Side chains at the interface of a DUF2336 minibinder

The starting design is a 69-residue minibinder that lays two helices across a mostly helical, largely hydrophobic surface of its target, a DUF2336 domain-containing protein from Sphingomonas. All structures and binding outcomes here are computed, not measured.

Target sequence: MDDTNGHEAGQDDTALRRARVQHLLQEAQSLLIEAGARSASVYLERAMACIDVDVADDPTQIAVAAAIMPGESALRRAMGGALTIVGTLLARNDIVALDEFGRLLALFGDVSAVEDPAMGSIIDGWSATIRHAAGEVERPMNA

Starting binder: SKEERVRKEVDPVFDQMFAVIDLGLSIANKLIAANPTEALLRRKKSLQDAKKEVEAVKKLVHKIIKIKT

The two are predicted to dock like this:
Amino acid sequence: MDDTNGHEAGQDDTALRRARVQHLLQEAQSLLIEAGARSASVYLERAMACIDVDVADDPTQIAVAAAIMPGESALRRAMGGALTIVGTLLARNDIVALDEFGRLLALFGDVSAVEDPAMGSIIDGWSATIRHAAGEVERPMNA
Amino acid sequence: SKEERVRKEVDPVFDQMFAVIDLGLSIANKLIAANPTEALLRRKKSLQDAKKEVEAVKKLVHKIIKIKT
Repeated sequence: MDDTNGHEAGQDDTALRRARVQHLLQEAQSLLIEAGARSASVYLERAMACIDVDVADDPTQIAVAAAIMPGESALRRAMGGALTIVGTLLARNDIVALDEFGRLLALFGDVSAVEDPAMGSIIDGWSATIRHAAGEVERPMNA
Repeated sequence: SKEERVRKEVDPVFDQMFAVIDLGLSIANKLIAANPTEALLRRKKSLQDAKKEVEAVKKLVHKIIKIKT
């Protein structure tokens, strides 16, 4: 395939996109650490490491990428952490409380499960993560 | 508007989530091209599903913002 000659600009776009992603992921990681979502921040750190691996057709780099590619459960937990940040932003803007967002997400998971039980199960897991985080935030008020 | 202001705060987090998933898909595709295994195909499918799930949740969040503003 000789399309690669016409796609040298595509490699520049990839590098720019990667730099933007790294910057955004660093911001997300900092927010997760501040929110106490320690497990999610670890998986974002691993994702950033994957970005730093410039996966070419080099077999050594492919083996490194395979070793650091996040597992399915790790990715799900990282996405749950990111959604907790979304919920916190909604709460800060007086849209919904964090625990209410978690409950709405659980309802959405139940609806999604009708067509796709696996999807519903994953969304329910994210809801549980958010509701647990909401319990931690609201509980310190008791002290 | 308040709706647009809130969307501008949450959308970057979703963009980050999509970027991580799309990077994972890029890596998975390269690994599959080198050595397609059942485990790699399942991981690619999981990443594809994660993308659909996050997109659906983003639409839900936008709807919540619209209703509450």

The binder's first helix runs along target Met79, Leu83 and Val86, while its second covers target Phe101, Phe108 and Trp126. Each variant mutates the working design, meaning the best binder so far, and is compared with it.

Q: Binder Leu60, in the second helix, rests against target Phe108. What does L60W do to binding?

A: Predicted binding is essentially unaltered, so Leu60 stays. The tryptophan keeps target Phe108 and adds Phe101, Leu104 and Leu105, but binder Val61 loses target Leu90. The gains and losses may cancel.

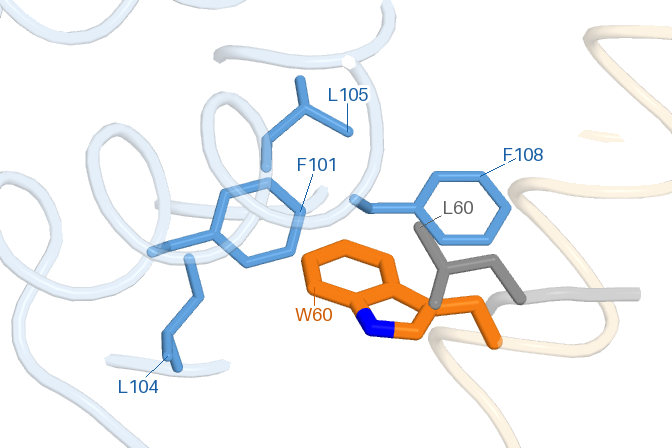
L60W with target Phe101, Leu104, Leu105 and Phe108, showing the old side chain in gray, the new one in orange and target residues in blue. These views use one predicted model apiece and draw its polar contacts as dashes; the text counts only contacts that most of the models share.

Q: Binder Lys30 has no steady target contact, while Arg43 touches target Met69 and hydrogen-bonds to the backbone of Pro70. Do K30Y and R43I together make a stronger partner?

A: No, the model gives a weaker one, and neither is kept. Neither new side chain holds a contact, the binder shifts, and its Ser46 no longer packs against target Glu72. Losing the arginine's anchor is a plausible cause, though the pair does not isolate it.

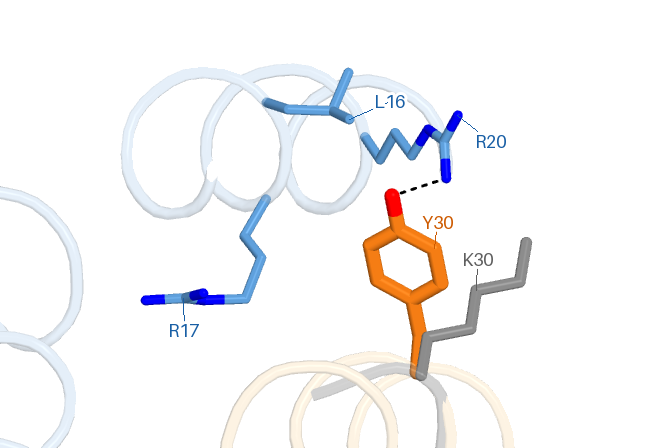
K30Y near target Leu16, Arg17 and Arg20, with the old binder overlaid on the new pose.

Q: In the first helix, binder Ile21 touches target Met79, and Lys30 has no regular partner. Should I prioritize I21L with K30F?

A: There is no particular reason to, as computed binding is about the same and the working design stands. Leu21 reaches target Leu75 as well as Met79, and Phe30 finds no lasting contact. Leucine probably does much the same job as its isomer.

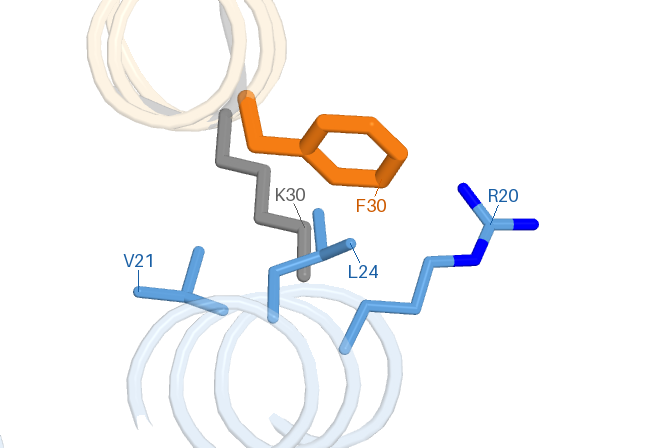
K30F near target Arg20, Val21 and Leu24, with the old binder overlaid on the new pose.

Q: What is the effect of K30F alone, replacing that same unengaged binder lysine?

A: It is predicted to be neutral, and Lys30 stays. The ring only grazes target Arg18. This tolerance for an aromatic residue suggests that R43I is the costly half of the earlier pair.

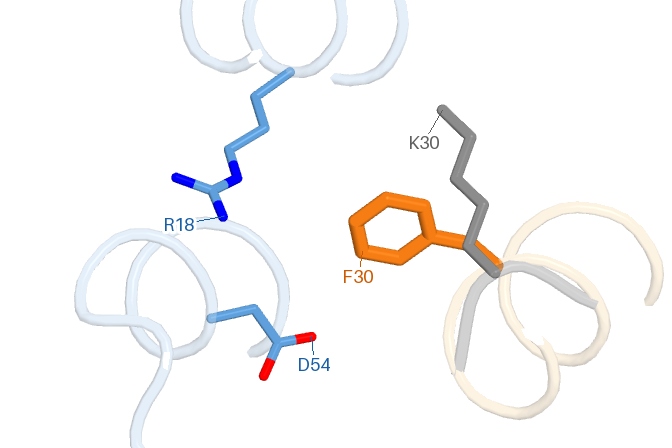
K30F near target Arg18 and Asp54, with the old binder overlaid on the new pose.

Q: Binder Leu23 in the first helix meets target Ile51, and binder Ala56 in the second meets target Phe108. Does the target get a stronger partner from L23V with A56M?

A: No, an equivalent one by prediction, so both are set aside. Val23 touches target Cys50 and Ile51, and Met56 spans target Phe108 and Met119. Binder Ile21 loses target Met79, perhaps offsetting those additions.

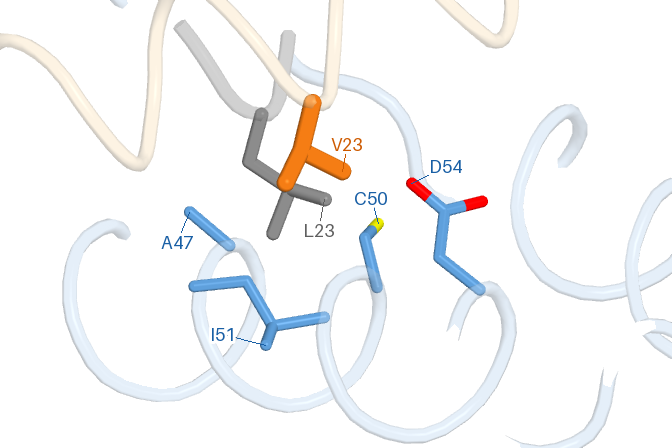
L23V with target Ala47, Cys50, Ile51 and Asp54.

Q: Binder Gln16 brushes target Ala28, and binder Ile64 sits against target Phe101 and Leu104. Does Q16L with I64L deserve priority?

A: Not especially. Expected binding hardly moves, and neither carries forward. Leu16 meets target Leu24 and Leu25, while Leu64 keeps target Leu104 and trades Phe101 for Ile95 and Val96. The first helix also gains contacts with target Arg17, Arg18 and Val21, apparently to little effect.

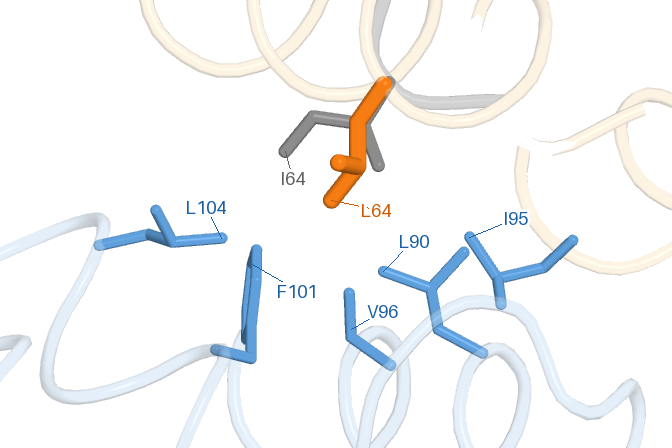
I64L with target Leu90, Ile95, Val96, Phe101 and Leu104.

Q: Binder Val10 in the first helix contacts target Val86 and Leu89, and binder Ala50 in the second just reaches target Leu75. How do V10N and A50I together affect binding?

A: Favourably. Predicted binding improves, and both mutations enter the working design. Ile50 fits against target Leu75, Arg76 and Trp126. Asn10 retains only target Leu89, and binder Arg5 gains a hydrogen bond to target Asn93. The isoleucine may fill space that alanine leaves empty, but neither mutation is tested alone, so the credit belongs to the pair.

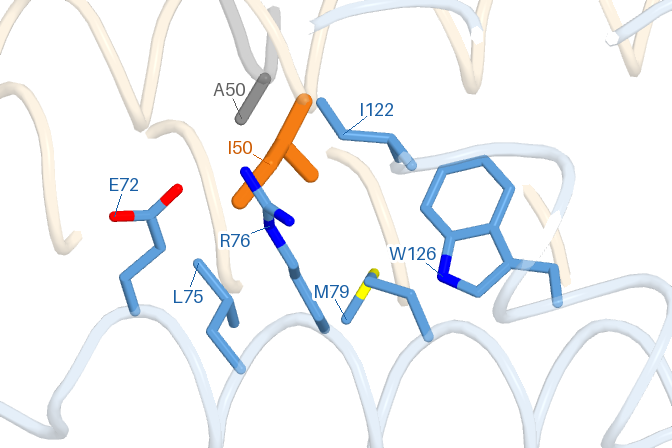
A50I with target Leu75, Arg76, Met79 and Trp126.

Q: Binder Ile50 now lies against target Leu75, Arg76 and Trp126. Would I50L make a stronger partner?

A: No, the two are modelled as equivalent, and Ile50 remains. Leucine keeps target Leu75 and Trp126 and swaps Arg76 for Met79. Elsewhere the binder gains contacts with target Val21 and Leu24 and loses some with Ala66 and Met69. Position 50 seems to accept either branching pattern at this size.

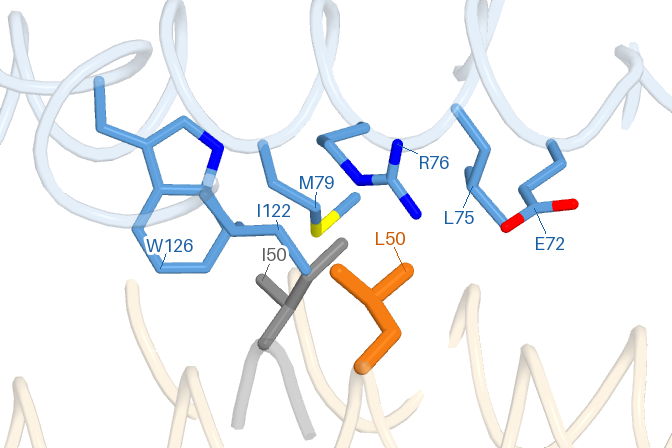
I50L with target Leu75, Arg76, Met79 and Trp126.

Q: Binder Phe14, in the first helix, presses on target Leu83 and Val86. Should F14N move up the list of binders to make?

A: No, move it down. Predicted binding falls sharply, and Phe14 stays. The variant has no reliable placement on the target, so its contacts cannot be read. A small polar amide is probably a poor substitute for a ring covering two hydrophobic side chains.

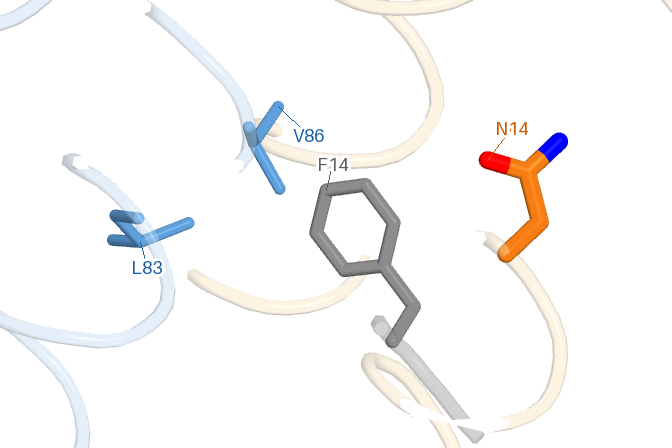
F14N with target Leu83 and Val86, overlaid on the working design's pose.

Q: Binder Gly24, also in the first helix, makes only glancing contact with target Met69. What does G24F do?

A: It is strongly unfavourable in the calculation and is dropped. No dependable bound arrangement emerges. Glycine has no side chain, so a likely explanation is that a phenyl ring finds no room here. Light contact need not mean free space.

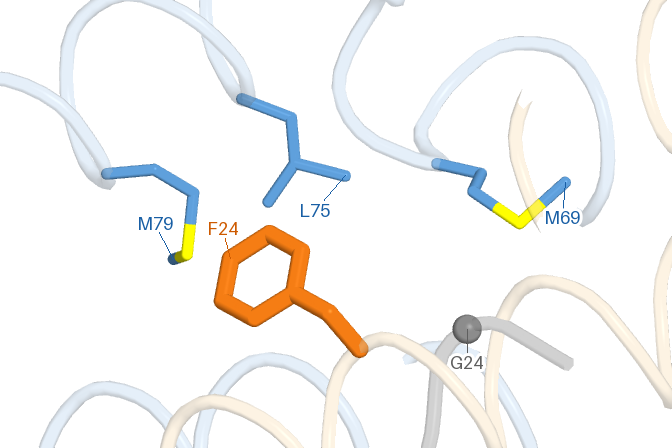
G24F with target Met69, Leu75 and Met79, overlaid on the working design's pose.

Q: Binder Leu60 still leans on target Phe108 from the second helix. Does L60P give the target a stronger partner?

A: No, a far weaker one is predicted, with no trustworthy pose, and leucine is retained. Proline lacks the backbone hydrogen that a helix needs for its bonding pattern. Since tryptophan is tolerated here, the trouble probably lies in disrupting the helix.

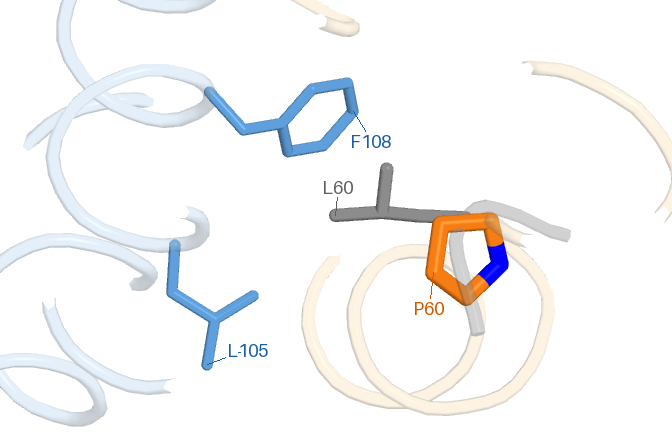
L60P with target Leu105 and Phe108, overlaid on the working design's pose.

Q: Binder Glu9, early in the first helix, hydrogen-bonds to target Asn93. Is E9T worth prioritizing?

A: Not particularly. Computed binding is about level, so Glu9 stays. Threonine gives up the hydrogen bond and touches target Leu89 instead, which may be an even trade.

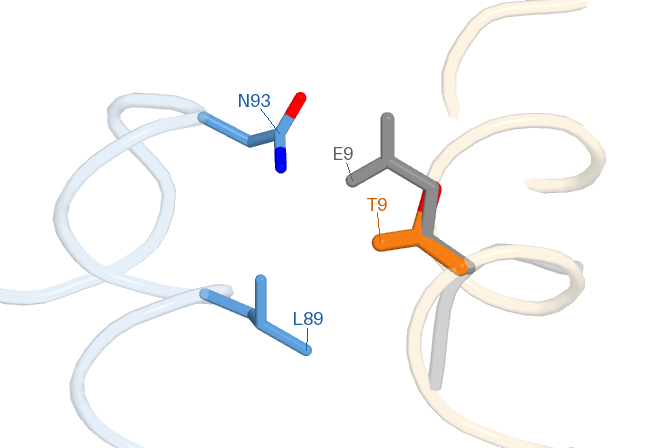
E9T with target Leu89 and Asn93, with the old binder overlaid on the new pose.

Q: Late in the first helix, binder Leu31 nestles against target Ile62, Ala65 and Ala66 in the working design. How does binding respond to L31W?

A: Predicted binding suffers badly, and the mutation is left behind. The model cannot place this variant with any certainty. Tryptophan is also hydrophobic, so its bulk is the likelier problem in a spot that fits leucine.

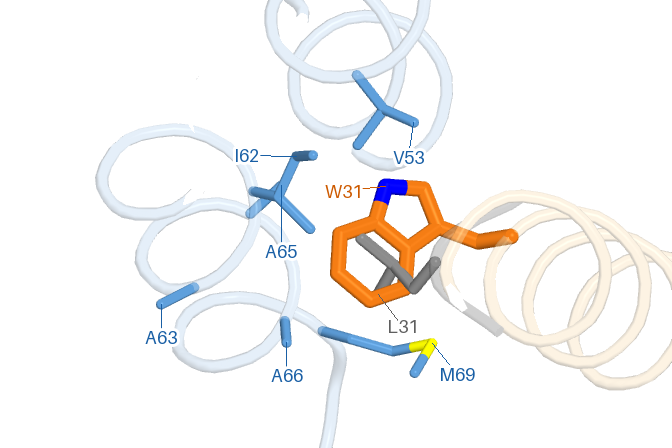
L31W with target Ile62, Ala65, Ala66 and Met69, overlaid on the working design's pose.

Q: Thr69, in the loop that ends the binder, skims target Ile95. Is the T69S variant a stronger partner?

A: No, it is computed to be a comparable one, and Thr69 stays. Serine touches target Ile95 just as lightly. Binder Lys68 gains a salt bridge to target Glu100, while binder Ile50 loses target Trp126. A methyl group at the chain's tip probably matters little.

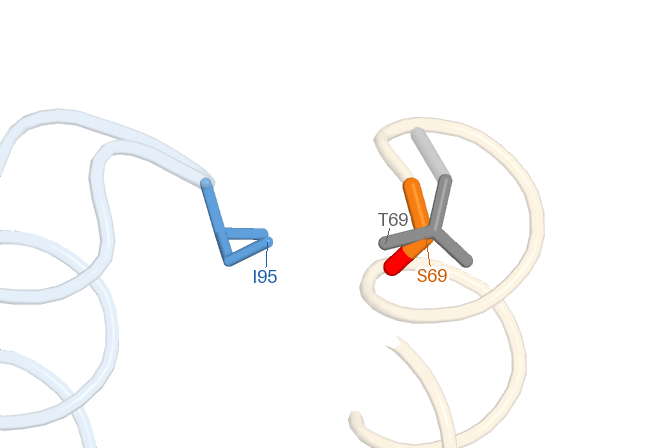
T69S beside target Ile95, with the old binder overlaid on the new pose.

Q: Binder Phe14 covers target Leu83 and Val86. Binder Arg43 touches target Met69 and hydrogen-bonds to the backbone of Ala66 and Pro70. Should I prioritize F14Q with R43L?

A: No. Expected binding drops steeply, no credible pose is found, and neither mutation is kept. The pair removes both a hydrophobic ring and a hydrogen-bond donor. That fits the earlier losses involving these positions, but each mutation's share is unknown.

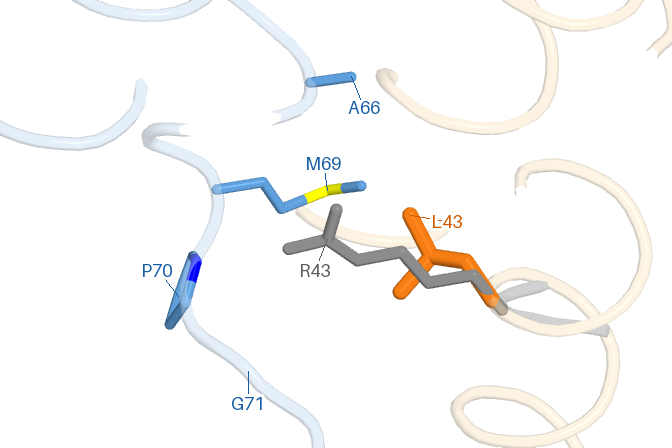
R43L with target Ala66, Met69, Pro70 and Gly71, overlaid on the working design's pose.

Q: Binder Glu53, midway along the second helix, lies among target Met119, Ile122, Ile123 and Trp126. What is the effect of E53S?

A: It is favourable. Modelled binding improves, and Ser53 joins the working design. Serine keeps target Ile122 and Trp126. Binder Lys52 gains a salt bridge to target Asp116, binder Ala56 reaches target Met119, and binder Arg43 adds target Gly71. Holding a charge among hydrophobic groups is costly, so a small neutral residue may remove that penalty and let its neighbours settle closer.

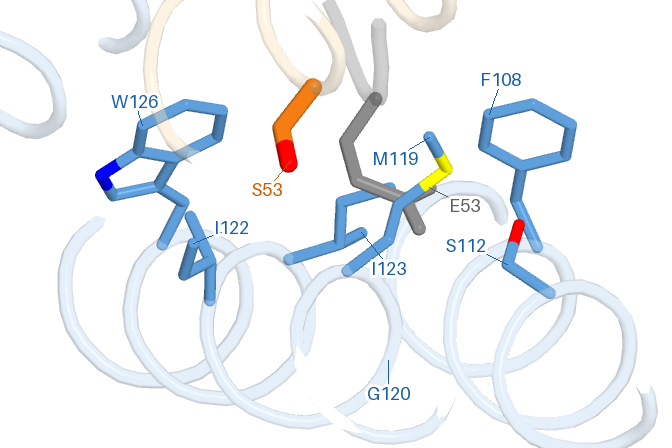
E53S with target Met119, Ile122, Ile123 and Trp126.

The best design of the series carries V10N, A50I and E53S. It is predicted to bind far better than the start, and its interface is modelled with confidence.

Final binder: SKEERVRKENDPVFDQMFAVIDLGLSIANKLIAANPTEALLRRKKSLQDIKKSVEAVKKLVHKIIKIKT

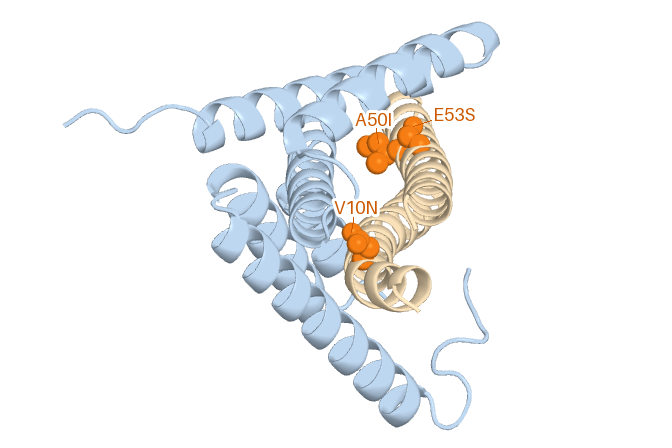
The final complex, with the target in pale blue, the binder in pale orange and side chains that differ from the start as orange spheres.

For this target, the predictions favor a hydrophobic core with polar contacts around its edge. On the binder's first helix, Val13, Phe14, Met17, Val20 and Ile21 cover target Met79, Ala82, Leu83 and Val86, with a ring preferred over an amide at position 14. On the second, binder Val57, Leu60, Val61 and Ile64 cover the patch around target Phe101 and Phe108. Beside target Trp126, the favored binder residues are isoleucine or leucine at 50, both assessed alongside Asn10, and a small, uncharged serine at 53.

At the edges of the modelled interface, binder Arg43 hydrogen-bonds to the backbone of target Pro70 and looks worth preserving. Binder Lys52 pairs with target Asp116, and binder Lys2, Arg5 and Glu9 hydrogen-bond to target Asn93, although threonine serves as well at 9. Binder positions 30 and 69 appear to offer little leverage.

The predictions argue against large aromatics at binder positions 24 and 31, proline at 60 and polar replacements for Phe14. Extra contacts alone often leave predicted binding unchanged, so the better guide is whether a side chain's size and polarity suit the surface it faces.